A binder at this site on an acyltransferase from Alteraurantiacibacter aquimixticola has to cover an oily patch, rich in phenylalanine and methionine, while accommodating the charged and polar groups around it. The starting design is a 65-residue minibinder that presents two helices to this surface. All structures and outcomes here are predictions from a structural model, unverified by experiment.

Target sequence: MFKVRGWRVEGHPVPEGRRCVFVAVPHTSNWDFIVFMGIANGVGMTPAFMGKHTLFKWPMGGFMREMGGVPVDRSAPGGIAGQMVEEFGKREEFMLVIAPEGTRSTTSRWKTGFYRIAMEAGVPLVCGFSDNARKVAGLGPAVMPTGDYHADMAKLFAFLDEETAIDAKAMIAAATAGQERMQG

Starting binder: DDDDDVEEDLEELIMMGQILILYVMRVLEKKDPESLRKAYNTVKQALPVMYEEMKEIIEELDEDD

Folding the sequences together gives this model.
Amino acid sequence: MFKVRGWRVEGHPVPEGRRCVFVAVPHTSNWDFIVFMGIANGVGMTPAFMGKHTLFKWPMGGFMREMGGVPVDRSAPGGIAGQMVEEFGKREEFMLVIAPEGTRSTTSRWKTGFYRIAMEAGVPLVCGFSDNARKVAGLGPAVMPTGDYHADMAKLFAFLDEETAIDAKAMIAAATAGQERMQG
Amino acid sequence: DDDDDVEEDLEELIMMGQILILYVMRVLEKKDPESLRKAYNTVKQALPVMYEEMKEIIEELDEDD
Repeated sequence: MFKVRGWRVEGHPVPEGRRCVFVAVPHTSNWDFIVFMGIANGVGMTPAFMGKHTLFKWPMGGFMREMGGVPVDRSAPGGIAGQMVEEFGKREEFMLVIAPEGTRSTTSRWKTGFYRIAMEAGVPLVCGFSDNARKVAGLGPAVMPTGDYHADMAKLFAFLDEETAIDAKAMIAAATAGQERMQG
Repeated sequence: DDDDDVEEDLEELIMMGQILILYVMRVLEKKDPESLRKAYNTVKQALPVMYEEMKEIIEELDEDD
């Protein structure tokens, strides 16, 4: 039914309660963020995203917040993760989009703050994918984090091989690269 | 250091542009005159801010020469 500008939405439903951390993949360019958010907006969703608090100064703050922006202060006590866990506590519904890849996607090293947020807030992780080759976007199954990062990443991305053209094995490898230390 | 600061400034500017584009698309889809007026005023005010941010980044790059 939903076929806007040649894009289709497939995959799993939003988790009950509409509380989760969306892990956006692949994020190889800034266009992947626009595509994911644009498709979500097209189906009536406004997922939240983090932005540096200075982006929320007048006159930008109004539209930034209306579009789901949540200001963060990187220097505040408790860090970014603590601030987002606090936001989860304030809201009945909160679906936070995070793109964990760094600015150097060729290094394939992820930042794992998204996992800490989901663990501490007690909410599931959901893979949000955009498959530009097939022009299909959607969600994977909800995964409650257990503290075993490697096992949880495998569960989070396993569906990609069956449901998308995205290489699940490569994604899991990227997510777990350099993450052998004390996750649980 | 300085390269990380410029990169951060660029990422912030990119995010601002992404969200502004999505905002305009959302307003156009709603076909609501009140929302359109709000979007018009927001875009009118946002563009000078974006120009100033770009200008500051360019000046940072020129100073590194």

Each trial mutates the binder and compares it with the reference, the best design so far.

## Trial 1: Ile19Leu

Ile19, in the binder's first helix, sits among target Phe33, Phe49, Phe63, Met64 and Met67. One would expect Ile19Leu, compared with the reference, to bind the target more weakly. The variant cannot be placed reliably. Leucine is the same size but branches farther from the backbone, so shape probably matters here.

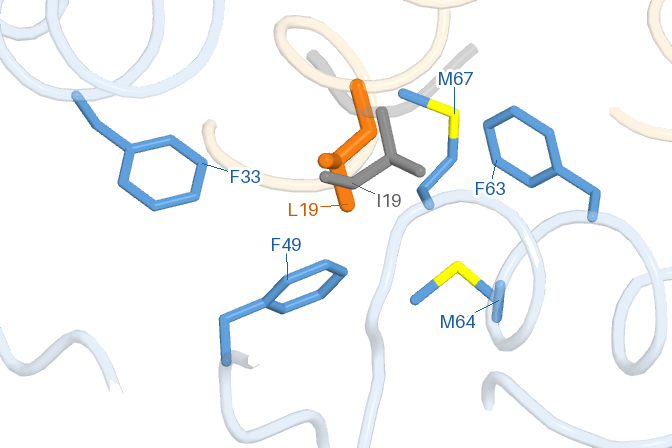
Ile19Leu among target Phe33, Phe49, Phe63, Met64 and Met67, with the old side chain gray, the new one orange and the target blue. The close-ups each come from a single predicted structure, whose polar contacts are dashed; the text goes by what most predictions agree on, which may be fewer bonds.

## Trial 2: Ile19Phe/Lys38Arg

The same isoleucine changes along with Lys38, which forms a salt bridge from the second helix to target Glu66. Introducing Ile19Phe/Lys38Arg is predicted to lower binding sharply. No dependable binding mode emerges. Arginine preserves the charge, so crowding by the ring is the likelier cause, though the mutations are not separated.

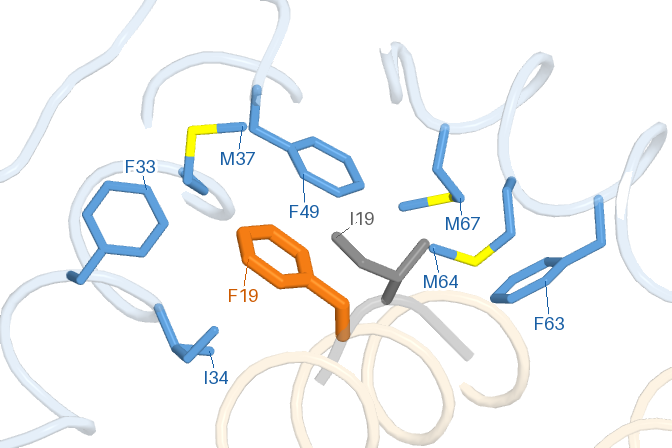
Ile19Phe with target Phe33, Ile34, Met37, Phe49, Phe63, Met64 and Met67.

## Trial 3: Glu7Asp

Glu7, early in the first helix, makes no lasting target contact. Next to the reference, Glu7Asp is modelled to bind about equally well. Asp7 and binder Asp4 both gain salt bridges to target Arg104, but such pairs may be worth little in competition with water. The reference stays.

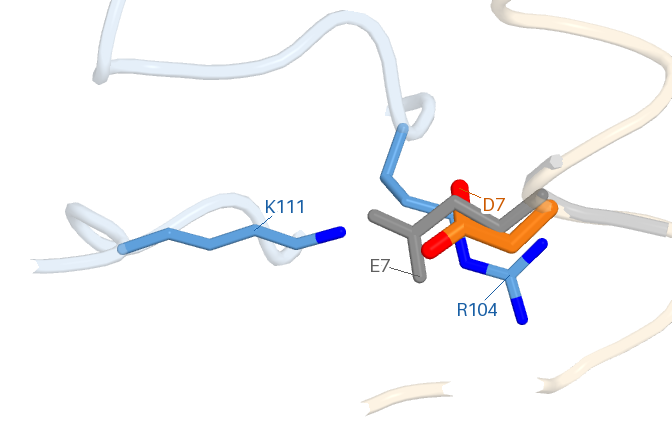
Glu7Asp near target Arg104 and Lys111, with the old binder laid onto the new pose.

## Trial 4: Glu12Asp/Ile19Val

Glu12 pairs with target Lys52 and touches Leu55, while Ile19 occupies the oily patch. Glu12Asp/Ile19Val is likely to bind more avidly than the reference, by prediction, and replaces it. Asp12 keeps both neighbors but shifts its salt bridge to target Arg74. Val19 retains the patch contacts except Phe33. Binder Ile21 gains target Ile34, and Lys38 loses its bridge. Valine shares isoleucine's branching next to the backbone, which may suit this spot, but either mutation could supply the gain.

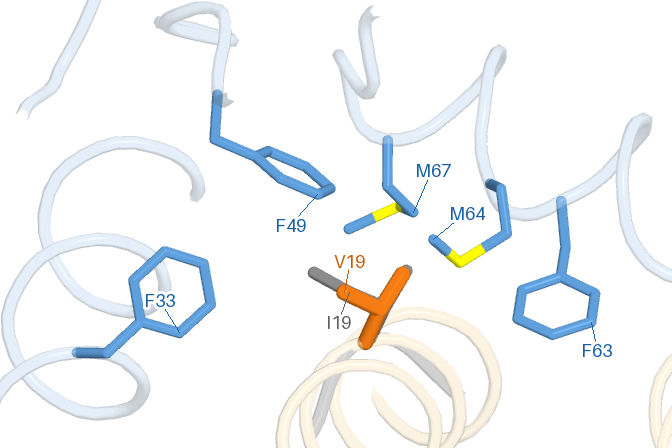
Ile19Val with target Phe33, Phe49, Phe63, Met64 and Met67.

## Trial 5: Met15Val

Met15, in the first helix, rests against target Phe49 and Met50. One would expect Met15Val to bind more weakly than the reference. Val15 touches only Phe49, and binder Glu8 loses its bridge to target Arg74. Valine probably lacks the reach needed here.

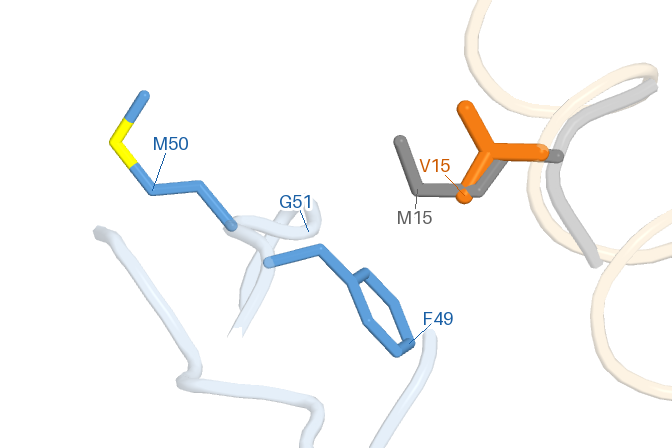
Met15Val beside target Phe49, Met50 and Gly51.

## Trial 6: Glu7Leu/Asp12Asn

Glu7 now lies against target Arg104, and Asp12 touches Lys52 and Leu55 while pairing with Arg74. Introducing Glu7Leu/Asp12Asn is predicted to lower binding. Both new side chains keep their packing partners, but neutral Asn12 loses the salt bridge, and contacts shift farther along the helix. Removing two acids beside basic target residues is a plausible cause.

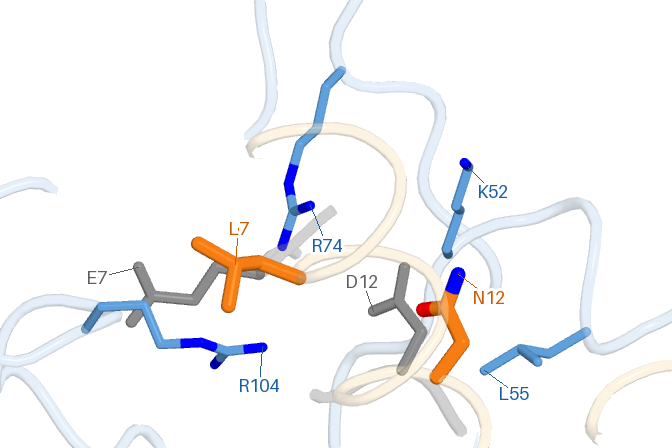
Glu7Leu/Asp12Asn with target Lys52, Leu55, Arg74 and Arg104.

## Trial 7: Glu8Pro/Glu29Ser

Both sit in the first helix, where Glu8 pairs with target Arg74 and Glu29 grazes Lys3. Next to the reference, Glu8Pro/Glu29Ser is modelled to bind far worse. Its placement is uncertain. Proline cannot form the salt bridge and may distort the helix, although serine could contribute too.

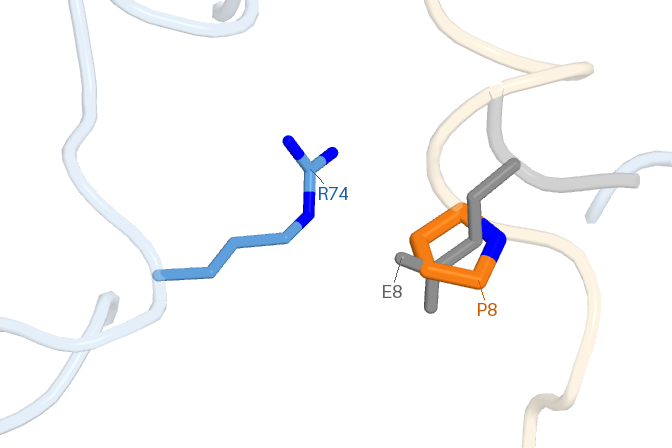
Glu8Pro near target Arg74.

## Trial 8: Glu11Asp/Met25Glu

In the first helix, Glu11 hydrogen-bonds to target Thr103 and Met25 brushes Phe2. Glu11Asp/Met25Glu is expected to bind less avidly than the reference. Asp11 keeps the hydrogen bond, and Glu25 lies against target Met1 and Phe2. A charge beside nonpolar residues may be costly, but the contacts give no clear explanation.

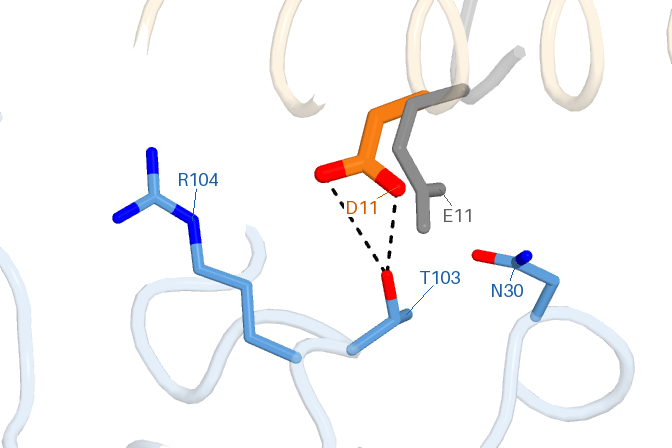
Glu11Asp with target Asn30, Thr103 and Arg104.

## Trial 9: Ile14Thr/Tyr23Leu

Also in the first helix, Ile14 touches target Asn30, and Tyr23 spans Phe63, Glu66 and Met67. One would expect Ile14Thr/Tyr23Leu to bind much more weakly than the reference. The model finds no trustworthy arrangement. Both replacements are smaller, and either could leave part of the site uncovered.

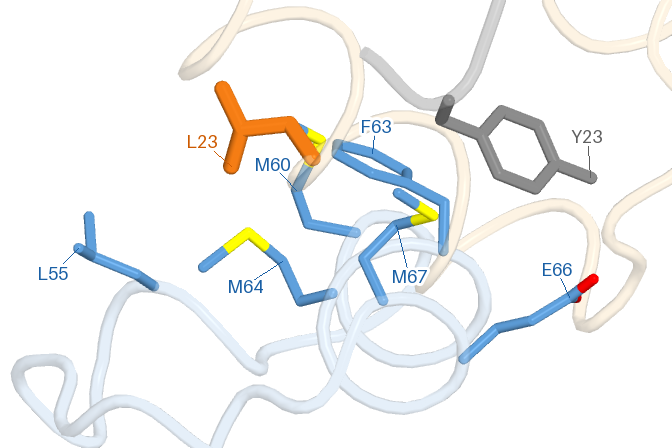
Tyr23Leu with target Leu55, Met60, Phe63, Met64, Glu66 and Met67, the variant laid onto the earlier design's pose.

## Trial 10: Met16Arg

Met16, midway along the first helix, contacts target Leu55 and Met60. Introducing Met16Arg is predicted to raise binding greatly, and the variant becomes the reference. Arg16 keeps those contacts, adds Phe63 and Met64, and hydrogen-bonds to the backbone of Leu55. Binder Met15 also gains target Met64. Arginine probably succeeds because its hydrocarbon stem covers oily surface while its charged tip finds a backbone carbonyl.

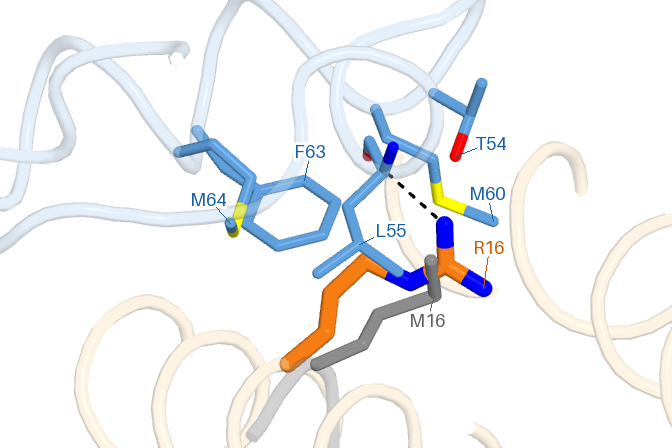
Met16Arg with target Thr54, Leu55, Met60, Phe63 and Met64.

## Trial 11: Ser35Leu/Ala39Thr

Ser35 and Ala39 lie a turn apart in the second helix, neither in consistent contact with the target. Next to the reference, Ser35Leu/Ala39Thr is modelled to bind far worse. The complex is poorly defined. The larger side chains may disturb the binder's own fold.

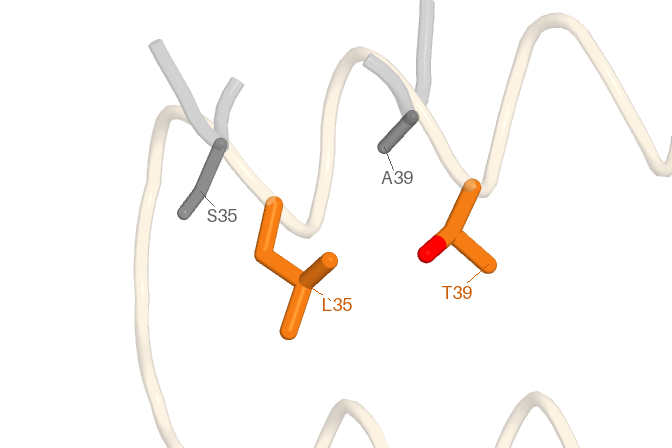
Ser35Leu/Ala39Thr, with no target residue close enough to draw.

## Trial 12: Lys31Gly

Lys31 sits in the loop between the helices, clear of the target. Lys31Gly is expected to bind about as well as the reference, which stays. Gly31 is also out of contact, and the loop apparently tolerates it. Elsewhere, binder Asp9 pairs with target Lys52 and binder Met50 meets target Met60, without evident benefit.

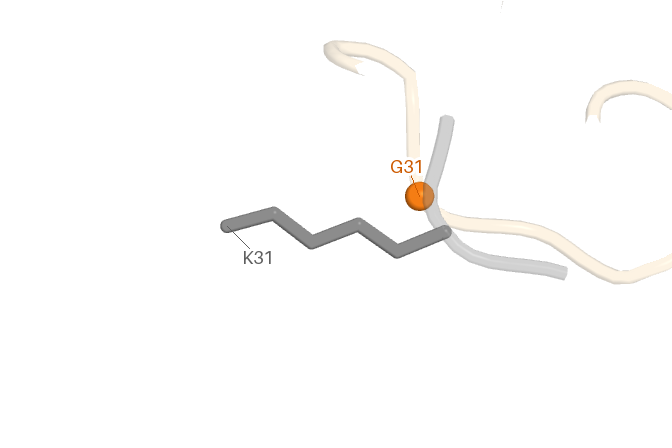
Lys31Gly, with no target residue close enough to draw.

## Trial 13: Met25Phe

Met25 has no persistent target partner in this reference. One would expect Met25Phe to bind about as tightly. The ring reaches target Met1, but a contact at the very end of a chain probably adds little. The mutation is not kept.

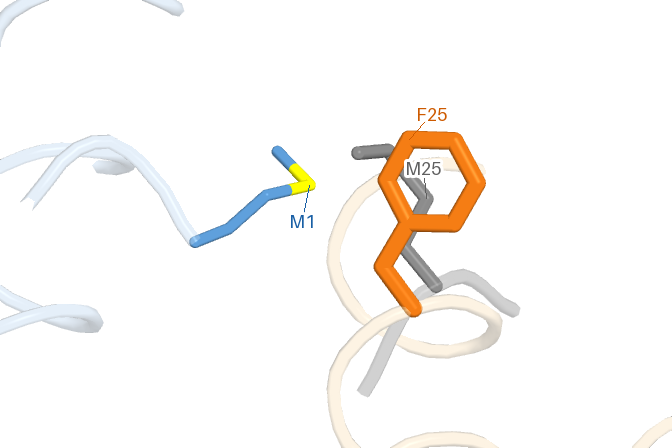
Met25Phe beside target Met1.

## Trial 14: Ser35Leu

Ser35, which lies off the interface, now changes alone. Introducing Ser35Leu is predicted to lower binding sharply. Leu35 likewise has no stable target contact, and binder Gln18 merely gains some packing against target Asn30. The contacts do not explain the loss, which may arise within the binder.

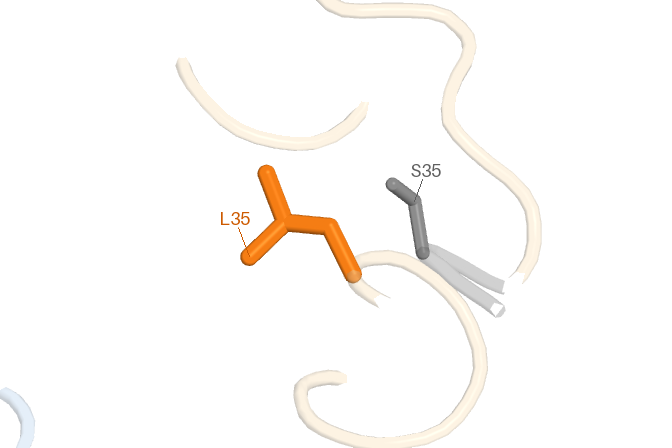
Ser35Leu, with no target residue close enough to draw.

## Trial 15: Glu8Asp/Tyr23Gly

Glu8 currently has no regular partner, while Tyr23 covers target Phe63, Glu66 and Met67. Next to the reference, Glu8Asp/Tyr23Gly is modelled to bind far worse. Asp8 pairs with target Arg104, but Gly23 only skims Phe63 and Met67. Binder Met15 loses target Phe33, and Arg16 loses Phe63 and Met64. Removing the ring seems to loosen the neighboring interface too.

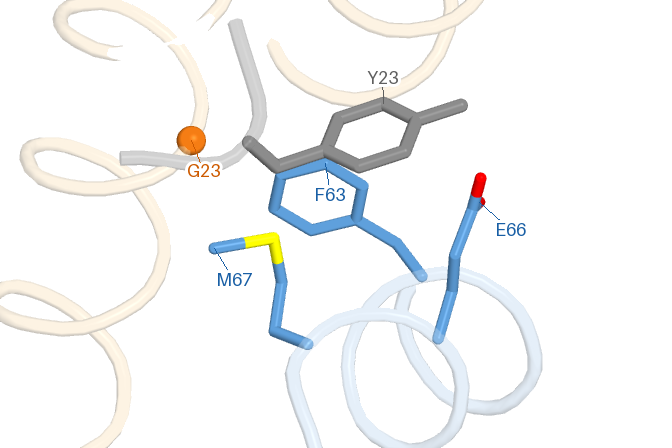
Tyr23Gly with target Phe63, Glu66 and Met67.

## Trial 16: Tyr23Gly/Tyr40Lys

Tyr23, over the same target residues, changes together with Tyr40, a second-helix residue without lasting target contacts. Tyr23Gly/Tyr40Lys is expected to bind far less avidly than the reference. Gly23 again makes only glancing contact, and Lys40 finds no partner. Despite new contacts elsewhere, binder Arg16 loses target Phe63 and its hydrogen bond to Leu55. The repeated loss implicates Tyr23, though it is never mutated alone.

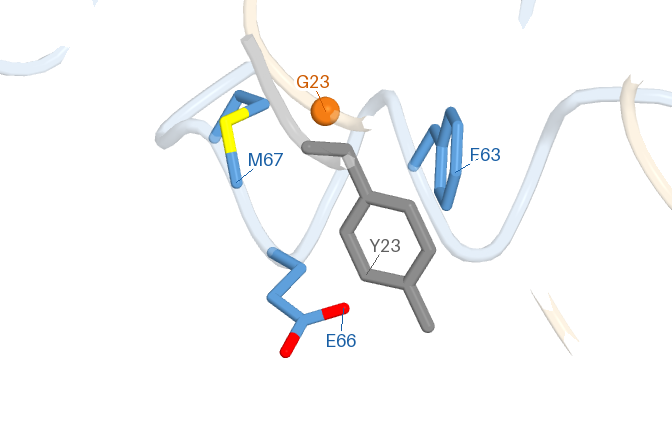
Tyr23Gly beside target Phe63, Glu66 and Met67.

## Trial 17: Ala39Thr

Ala39, off the interface in the second helix, now changes alone. One would expect Ala39Thr to bind much more weakly than the reference. No reliable complex is obtained. Threonine is bulkier and less suited to helices, so it may upset the binder's fold. Each mutation from trial 11 therefore suffices for a large predicted loss.

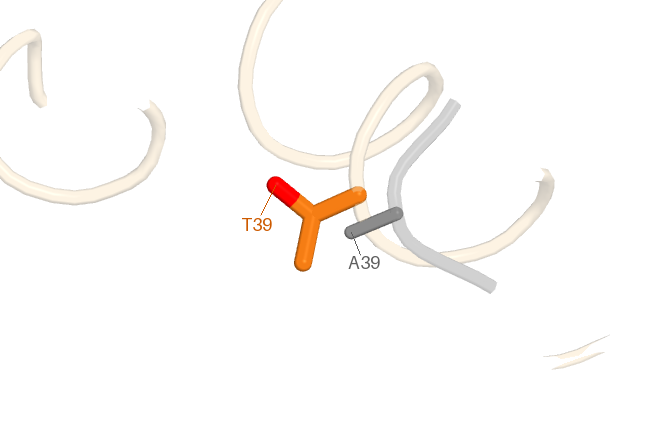
Ala39Thr, with no target residue close enough to draw.

## What the target wants

The best design is that of trial 10, carrying Glu12Asp/Met16Arg/Ile19Val. It is predicted to bind far better than the start, with a confidently modelled interface.

Final binder: DDDDDVEEDLEDLIMRGQVLILYVMRVLEKKDPESLRKAYNTVKQALPVMYEEMKEIIEELDEDD

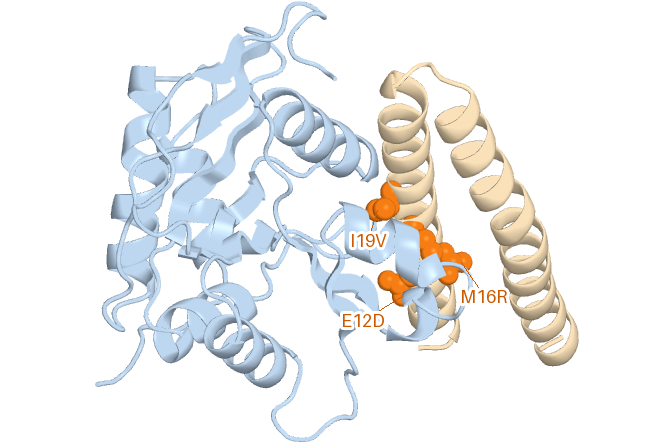
The final complex, with the target pale blue, the binder pale orange and side chains that differ from the start as orange spheres.

The predictions favor an interface carried by binder positions 15, 16, 19 and 23. Position 15 suits a long nonpolar chain such as methionine, reaching target Phe33, Phe49 and Met64. Arginine at 16, the clearest single gain, combines packing with a hydrogen bond to the target's Leu55 backbone. Position 19 takes valine or isoleucine, branched next to the backbone, and position 23 appears to need tyrosine's broad ring over target Phe63 and Met67.

Binder Gln18 and Arg26 add hydrogen bonds to target Asn30 and Thr46, and the second helix covers target Pro59, Met60 and Phe63, though these contacts go untested. Acids early in the first helix seem worth keeping, but extra peripheral salt bridges bring no predicted gain.

The predictions disfavor leucine and probably phenylalanine at 19, shorter side chains at 15 or 23, and probably proline at 8. They also favor leaving Ser35 and Ala39 small, although neither holds the target directly.